A protein surface that sets aromatic rings and aliphatic side chains beside charged ones poses a chemical problem: a binder has to cover the nonpolar parts without stranding a charge away from water. The site here was such a surface, mostly helical, on a type II toxin-antitoxin system RelE/ParE family toxin from an unclassified Mesorhizobium, and the binder was a nanobody. All structures and binding outcomes came from a model's predictions, and none was measured in an experiment.

Target sequence, possibly one domain of the protein: MRLVWTTSAKQDLGEIVTYIWYDSPSAAKRIRERVEKTTRYLRSQPYMGRVGELPDTREAFVPPSYRIVYRISDGTVSILRVLHTSRQWPPGPDAPADESS

Starting nanobody: EVQLVESGGGLVRAGGSLRLSCAASLRTFSSSNGWIGWFRQDPGKEREFVAAILLPDGGTSYPDSVKGRFTISKDNARNAVYLQMNNLKPEDTAVYYCAVELWEYNFLGSTEYWGQGTQVTVSS

The predicted pose of the binder on its target:
């Protein structure tokens, strides 16, 4: 299937890689590689993730602490978000969205 | 393709200082996405991370072993990075390598380039 990254998902990944980089450039490389590997699996096995909280979304775990929120439509896997597992998703009513493009 | 050339290594007594330089063949640091930094290696050991600086915004990272003693900086006009090493100890003796990692647009891949290394020797 075709794989597409949304602007929000690219921003999420960049923020995660940069955040980890300040602790360890090697650890940042490892998480980037795990995300890439997981998206490769989603392209060939798009239903491997669990059903997501939002309509028409699914979620794939990226060890140790991240998840990919994605959608399957018209032969395309769309990567919507990359989130730390402790981050609330979808955002709660009392937590304004941290998303600004 | 990136070429990295280190300089400034040498022999210094414990407690002394050295400044390493790395000249990079990047077009501009400010237009590159990634980081440049320093690793070191003793014979028979794995390379150890020493210092790194982000190319676009200049954020820095250090391991605890050098924090407070080593400072990385960049000069965008010269496409150069510097490592100021103060209060040197015999355990800082190693070959120091300049390295750059350029991230792909989607952050899913990267390209790494390494210099040839410069020897730093800290005597008692």
């Amino acid at each position: 299937m075709r794989l597409v990254w949304t602007t929000s998902a690219k921003q999420d990944l960049g923020e995660i890689v940069t955040y980890i980089w300040y602790d360890s450039p090697s650890a940042a490389k490892r998480i980037r590689e795990r995300v890439e590997k997981t998206t490769r699996y989603l392209r060939s096995q798009p239903y491997m993730g669990r059903v997501g909280e939002l309509p028409d979304t699914r979620e794939a775990f990226v060890p140790p602490s991240y998840r990919i929120v994605y959608r399957i439509s018209d032969g395309t896997v769309s990567i919507l978000r990359v989130l730390h597992t402790s981050r609330q998703w979808p955002p709660g009513p009392d937590a304004p969205a941290d998303e600004s493009s | 393709e990136v070429q990295l050339v280190e300089s400034g290594g040498g022999l210094v007594r414990a407690g002394g200082s050295l400044r390493l330089s790395c000249a990079a063949s990047l077009r501009t640091f400010s237009s590159s996405n990634g980081w440049i930094g320093w690793f070191r290696q003793d014979p028979g050991k794995e390379r150890e991370f020493v210092a790194a600086i982000l190319l676009p915004d200049g954020g820095t990272s250090y391991p605890d072993s050098v924090k407070g003693r080593f400072t990385i900086s960049k000069d965008n006009a010269r496409n150069a990075v510097y490592l100021q090493m103060n209060n040197l100890k015999p355990e800082d003796t190693a070959v120091y390598y300049c390295a750059v990692e350029l991230w792909e647009y989607n952050f899913l891949g990267s390209t790494e380039y390494w210099g040839q290394g410069t020897q730093v020797t800290v005597s008692s």

Numbering ran sequentially along each chain, with no antibody scheme, and every replacement was in the nanobody. At the start, its CDR1 and CDR2 loops and framework Phe49 gathered around target Trp21, Tyr22 and Pro25. CDR3 covered target Trp5, Leu13, Gly14 and Val17 and made polar contacts with Lys29 and Arg32. This design was the initial running best.

The first variant combined Ala52 to Leu and Ser61 to Tyr in CDR2 with Glu101 to Tyr and Asn106 to Trp in CDR3. Predicted affinity decreased sharply, and the model could not place the nanobody with confidence. Ala52 had rested against target Trp21, Ser61 had hydrogen-bonded to the backbone of Trp21 and Tyr22, and Glu101 had paired with target Arg32. Larger side chains may have crowded these close contacts.

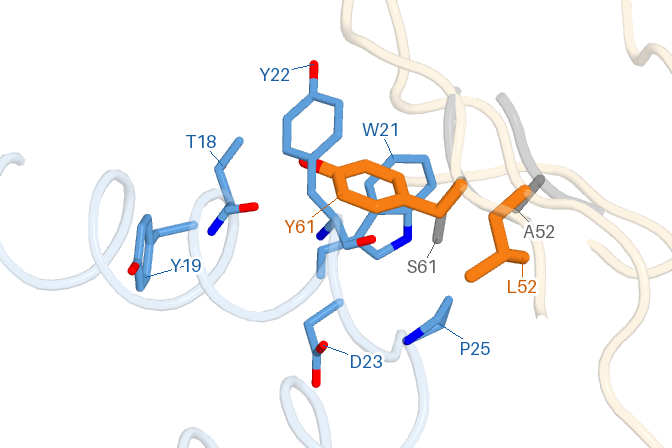
Ser61 to Tyr and Ala52 to Leu, overlaid on the earlier pose near target Trp21 and Tyr22, with old side chains gray, new ones orange and target residues blue. The close-ups each come from a single predicted structure, whose polar contacts are dashed; the text counts only contacts that most of the models share.

Ile53 to Leu in CDR2 came with Leu108 to Phe in CDR3. By the model, this variant was far less likely to bind, and it had no reliable pose. Ile53 had only grazed target Trp21, whereas Leu108 had nestled among target Trp5, Leu13 and Glu36, where a flat, rigid ring may have fitted poorly.

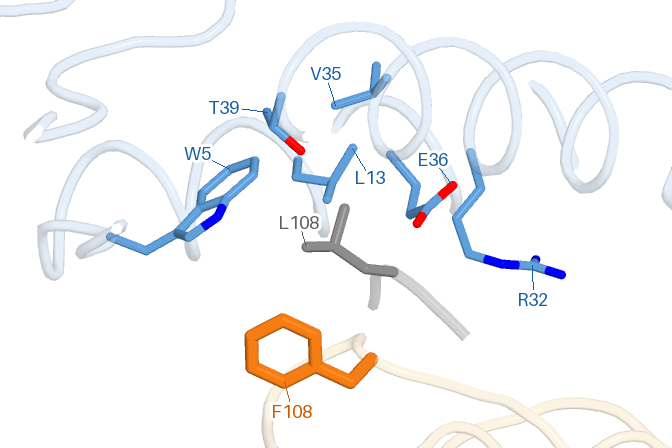
Leu108 to Phe, overlaid on the earlier pose near target Trp5, Leu13 and Glu36.

Leu108 to Asp and Ser110 to Trp, both in CDR3, were predicted to be strongly deleterious. No dependable pose emerged. In the old arrangement, aspartate would have put a negative charge beside target Glu36 and nonpolar Leu13, while tryptophan removed the hydroxyl of a residue that had hydrogen-bonded to target Arg32.

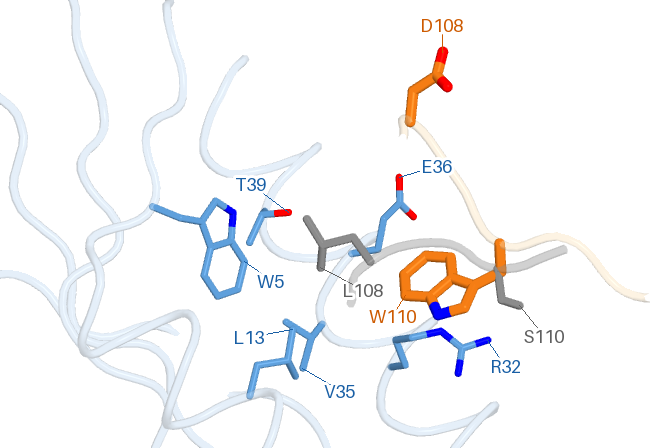
Leu108 to Asp and Ser110 to Trp, overlaid on the earlier pose near target Trp5, Leu13, Arg32 and Glu36.

In CDR2, Leu54 to Val, Asp57 to Ala, Gly59 to Asn and Thr60 to Leu were made together. They were expected to reduce affinity greatly, and the placement became uncertain. Of these residues, only Leu54 had lain firmly against target Trp21 and Tyr22. Valine's shorter reach or the loss of a flexible glycine could have disturbed that fit.

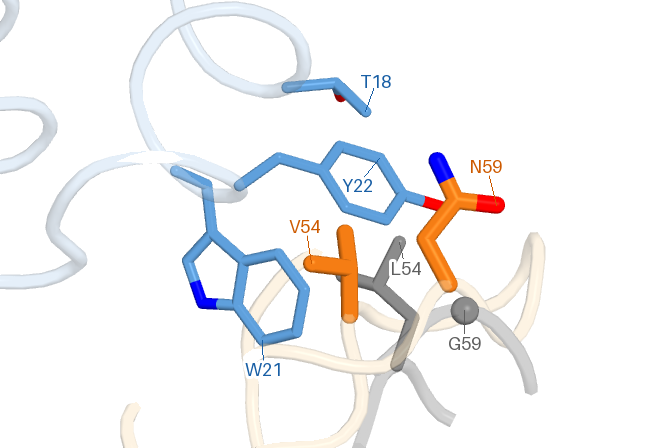
Leu54 to Val and Gly59 to Asn, overlaid on the earlier pose near target Trp21 and Tyr22.

With Trp35 to Tyr in CDR1 and Pro56 to Arg in CDR2, predicted affinity increased. Tyrosine kept the tryptophan's contacts with target Trp21 and Pro25, so a smaller aromatic ring appeared sufficient there. Position 56 made no lasting contact before or after, and the contacts did not explain the gain. Both replacements entered the running best.

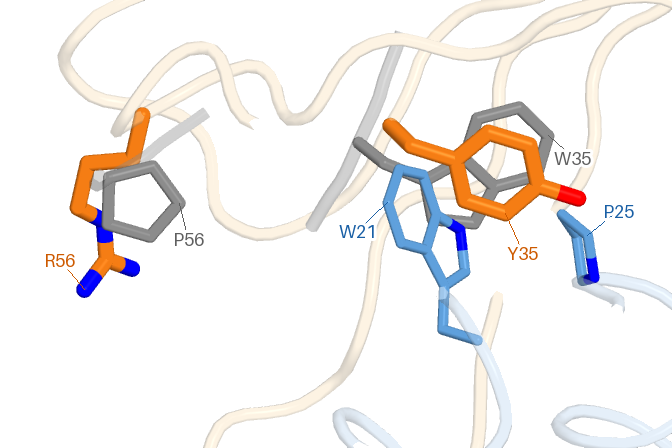
Trp35 to Tyr and Pro56 to Arg, with target Trp21 and Pro25.

The next variant paired Tyr35 to Val in CDR1 with Gly109 to Leu in CDR3. It was much less likely to bind, by the model, which found no convincing pose. Valine lacked the broad ring that had met target Trp21 and Pro25. Leucine, meanwhile, added bulk where glycine had just brushed target Arg32.

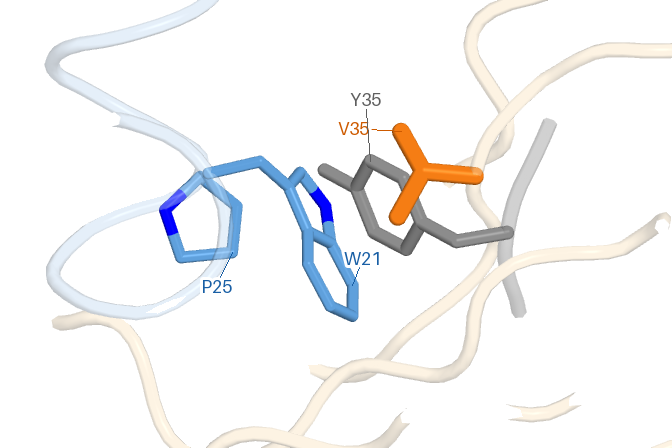
Tyr35 to Val, with target Trp21 and Pro25.

Arg56 to Ser in CDR2 accompanied Glu104 to Leu, Phe107 to Gly and Leu108 to Ile in CDR3. The set was predicted to be deleterious. Phe107 had covered target Leu13, Gly14 and Val17, but glycine scarcely reached that patch. Ile108 kept target Trp5 and traded Leu13 and Glu36 for Lys10, while positions 56 and 104 stayed off the target. A new hydrogen bond from the Gly109 backbone to target Glu36 apparently could not offset the lost nonpolar cover.

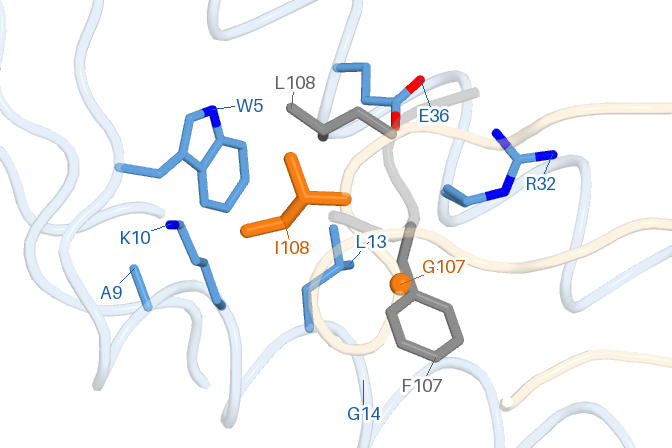
Leu108 to Ile and Phe107 to Gly, with target Trp5, Lys10, Leu13, Gly14 and Glu36.

Asp57 to Glu and Gly59 to Arg in CDR2 brought a large decrease in predicted affinity and left the pose unresolved. Both original residues had only skimmed target Tyr22, and Gly59 also Trp21. Contacts so light explained little, although a long, charged side chain may have been awkward beside those rings.

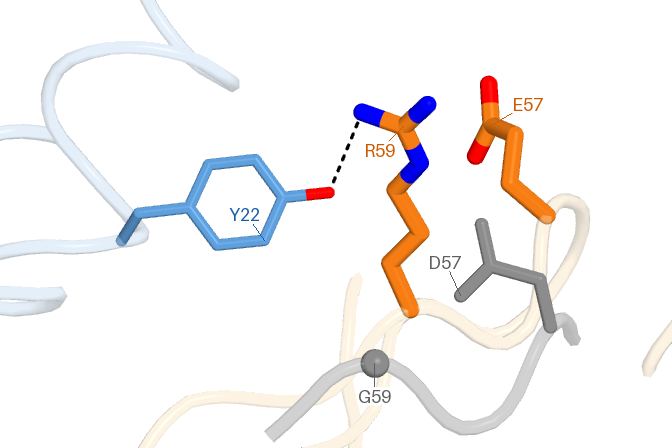
Gly59 to Arg and Asp57 to Glu, with target Tyr22.

Asp57 to Gly and Gly59 to Ala in CDR2, with Glu101 to Val and Phe107 to Thr in CDR3, were expected to reduce affinity severely. The model settled on no pose. Valine could not preserve the salt bridge to target Arg32, and small, polar threonine was probably a poor substitute for the ring over target Leu13, Gly14 and Val17.

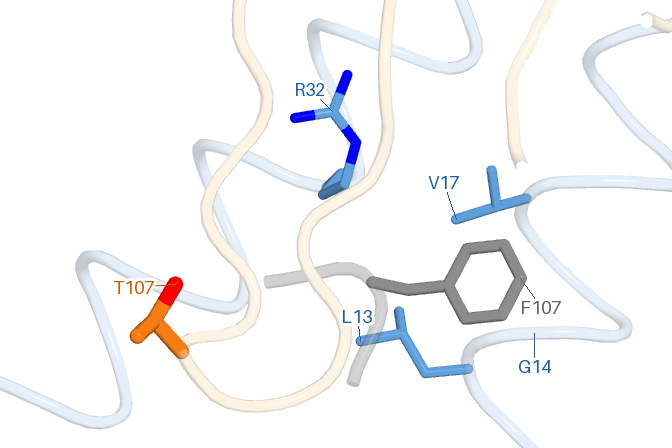
Phe107 to Thr, overlaid on the earlier pose near target Leu13, Gly14 and Val17.

For Asn106 to Leu and Ser110 to Pro in CDR3, predicted affinity fell steeply, with no trustworthy placement. Asn106 had been at the fringe of target Leu13, and Ser110 had hydrogen-bonded to target Arg32. Proline has neither a hydroxyl nor a backbone NH, and it may also have bent the loop.

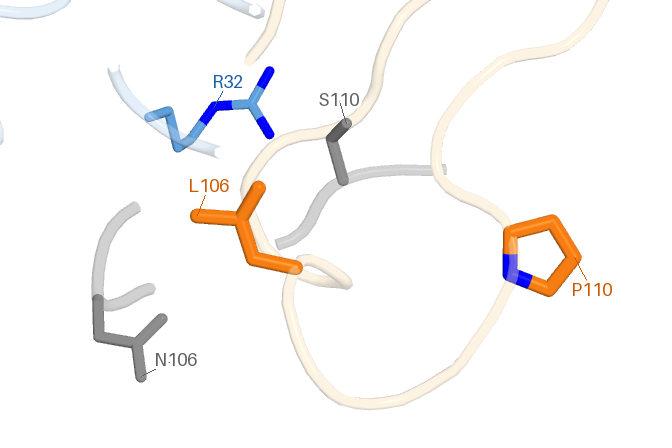
Asn106 to Leu and Ser110 to Pro, overlaid on the earlier pose near target Arg32.

Gly59 to Asp in CDR2 and Glu101 to Ala in CDR3 made binding far less likely, by the model. The pose was indeterminate. Aspartate introduced a charge at the edge of target Trp21 and Tyr22, and alanine removed the charge that had paired with target Arg32. Their effects could not be separated.

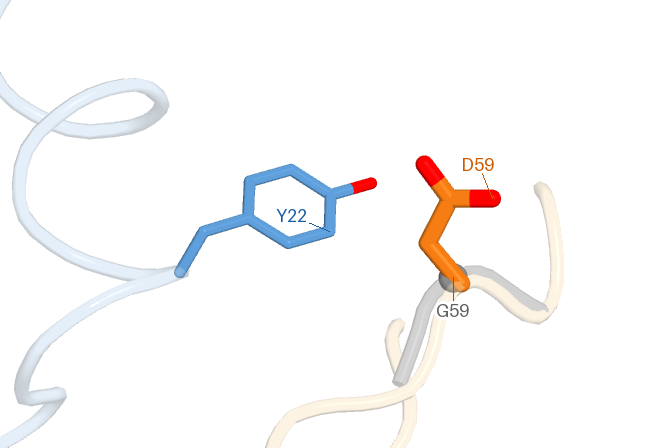
Gly59 to Asp, overlaid on the earlier pose near target Tyr22.

Ser32 to Ile in CDR1 and Gly109 to Ser in CDR3 were predicted to be beneficial. Ile32 made no steady contact, and Ser109, like glycine, only grazed target Arg32, but neighbouring contacts shifted. Asn106 now lay against target Lys10, and the Phe107 backbone hydrogen-bonded to target Arg32. Leu108 left target Leu13 and Glu36, and Glu101 lost its salt bridge, which was thus dispensable in this arrangement. A reseated CDR3 may have accounted for the gain, and the variant became the running best.

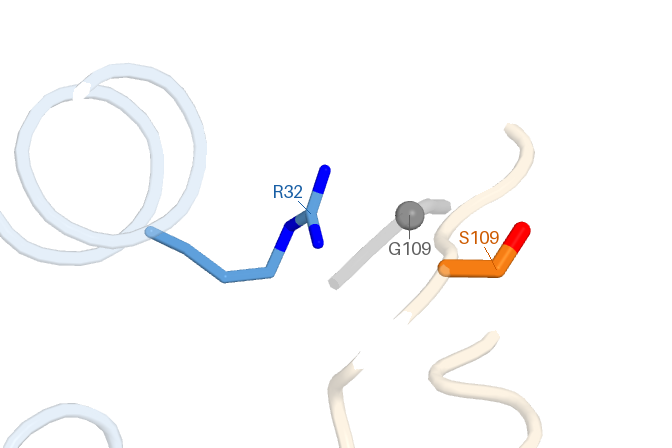
Gly109 to Ser, with target Arg32.

Leu54 to Arg in CDR2 and Phe107 to Gly in CDR3 caused a large drop in predicted affinity, and no firm pose remained. Leu54 had leaned on target Trp21 and Tyr22, and Phe107 on Leu13, Gly14 and Val17. The variant probably weakened both nonpolar patches at once.

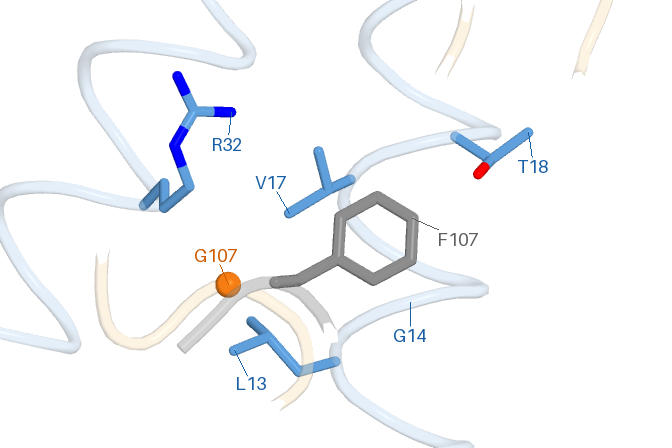
Phe107 to Gly, with target Leu13, Gly14, Val17 and Arg32.

Another variant spanned all three loops, with Tyr35 to Ile, Leu54 to Phe, Thr60 to Val and Leu108 to Gly. It was predicted to be highly deleterious and could not be placed reliably. Tyr35 and Leu54 had both met target Trp21, with Thr60 at its edge, and their replacements were nonpolar, so shape may have mattered there. Gly108 had no side chain to offer target Trp5.

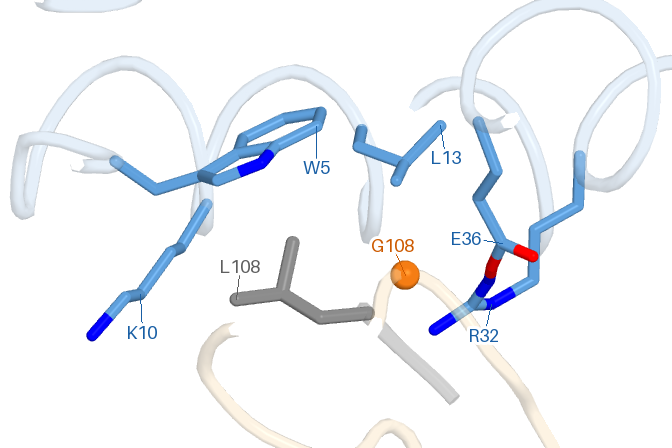
Leu108 to Gly, with target Trp5, Lys10 and Arg32.

Gly59 to Arg and Thr60 to Gly in CDR2 were expected to reduce affinity markedly, and the model lost confidence in the pose. Neither residue had done more than brush target Trp21 and Tyr22. Moving the glycine along may have reshaped the loop next to Ser61 and its hydrogen bonds to the target backbone.

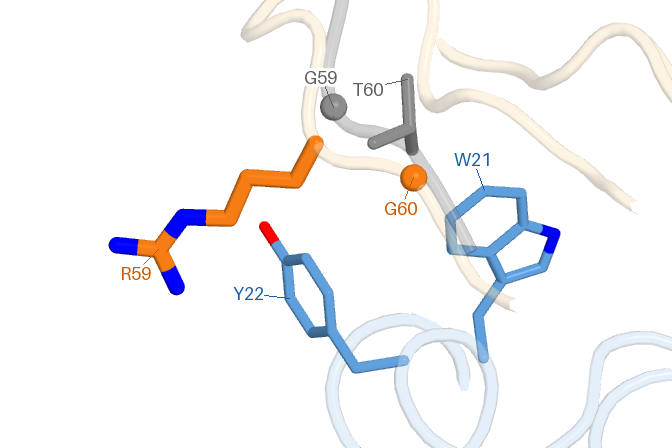
Gly59 to Arg and Thr60 to Gly, with target Trp21 and Tyr22.

Asp57 to Ser and Gly58 to Asp in CDR2, with Glu104 to Leu and Tyr105 to Asp in CDR3, were expected to enhance affinity. None of these positions held a steady contact before or after, and Leu54 slipped off target Tyr22. The contacts gave no explanation, though an effect on loop shape was possible. The whole set was carried into the running best.

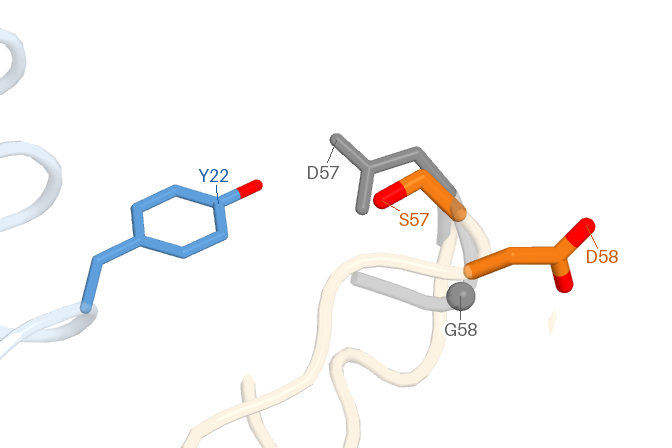
Asp57 to Ser and Gly58 to Asp, with target Tyr22.

After Gly59 to Leu in CDR2 and Glu112 to Asp in CDR3, predicted affinity decreased. Marginal contacts became firm: Leu59 pressed on target Trp21 and Tyr22, and Asp112 formed a salt bridge with target Lys29. Glu101 also reached that lysine, and Leu108 reached target Lys10. However, Ser61 lost its hydrogen bond to the target Trp21 backbone and its packing against Tyr22, a loss that may have outweighed the additions.

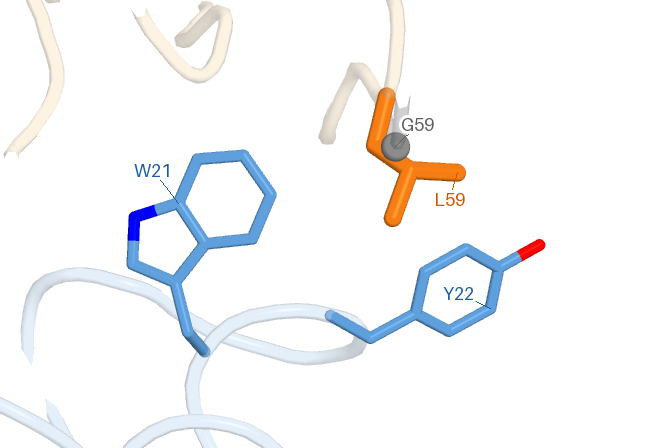
Gly59 to Leu, with target Trp21 and Tyr22.

Gly59 to Glu in CDR2 and Leu108 to Met in CDR3 were predicted to be strongly deleterious. Glu59 lay against target Tyr22. Met108 retained the leucine's contact with target Trp5 and its backbone hydrogen bond to Arg32, and added Lys10. These contacts did not account for so large a loss, though a carboxylate partly shielded from water could have contributed.

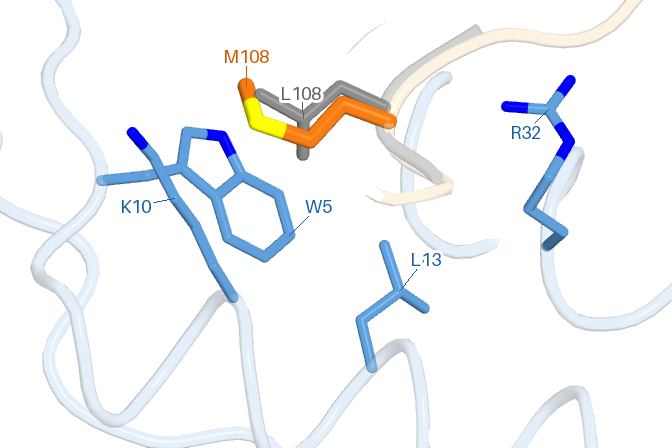
Leu108 to Met, with target Trp5, Lys10 and Arg32.

With Ser57 to Gly in CDR2 and Ser109 to Thr in CDR3, the nanobody was less likely to bind, by the model. Position 57 stayed off the target and position 109 still only grazed target Arg32, but the Phe107 backbone lost its hydrogen bond to that arginine. Threonine's extra methyl group may have nudged the loop.

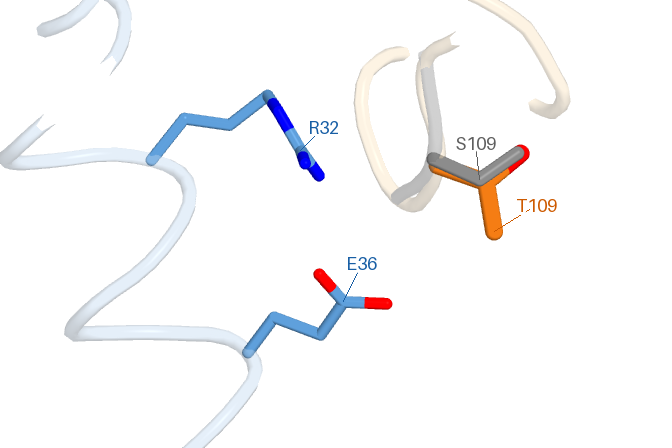
Ser109 to Thr, with target Arg32 and Glu36.

The best design overall carried Ser32 to Ile, Trp35 to Tyr, Pro56 to Arg, Asp57 to Ser, Gly58 to Asp, Glu104 to Leu, Tyr105 to Asp and Gly109 to Ser. Its predicted affinity was far higher than at the start, and its interface was modelled with confidence.

Final nanobody: EVQLVESGGGLVRAGGSLRLSCAASLRTFSSINGYIGWFRQDPGKEREFVAAILLRSDGTSYPDSVKGRFTISKDNARNAVYLQMNNLKPEDTAVYYCAVELWLDNFLSSTEYWGQGTQVTVSS

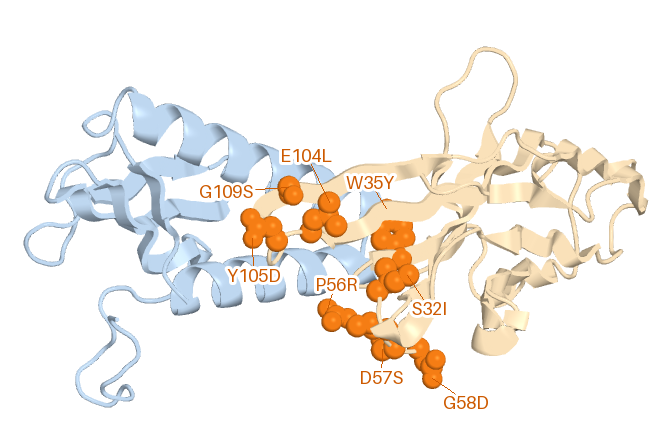
The whole final complex, with the target pale blue, the nanobody pale orange and side chains that differ from the start as orange spheres.

No replacement was tested alone, so preferences at single positions remained inferences. Around target Trp21, Tyr22 and Pro25, the predictions favored an aromatic ring at nanobody position 35, small Ala52, aliphatic Leu54, and Ser61 bonded to the target backbone. Nanobody Phe49 and Trp103, never varied, completed the cover of target Pro25, Trp21 and Val17. In CDR3, they favored the Phe107 ring over target Leu13, Gly14 and Val17, Leu108 against Trp5, and Asn106 beside Lys10. Target Arg32 was held by the backbone of residues 107 and 108, with small serines at 109 and 110.

The predictions disfavored losing the ring at 35 or 107, adding bulk at 109, and every variant that replaced Leu54, Gly59, Leu108 or Ser110. Variants replacing Glu101 also fared poorly, although its salt bridge was not needed in the end. What they favored on this target was close nonpolar cover and intact backbone hydrogen bonds, with room for change mainly at loop positions bordering the interface.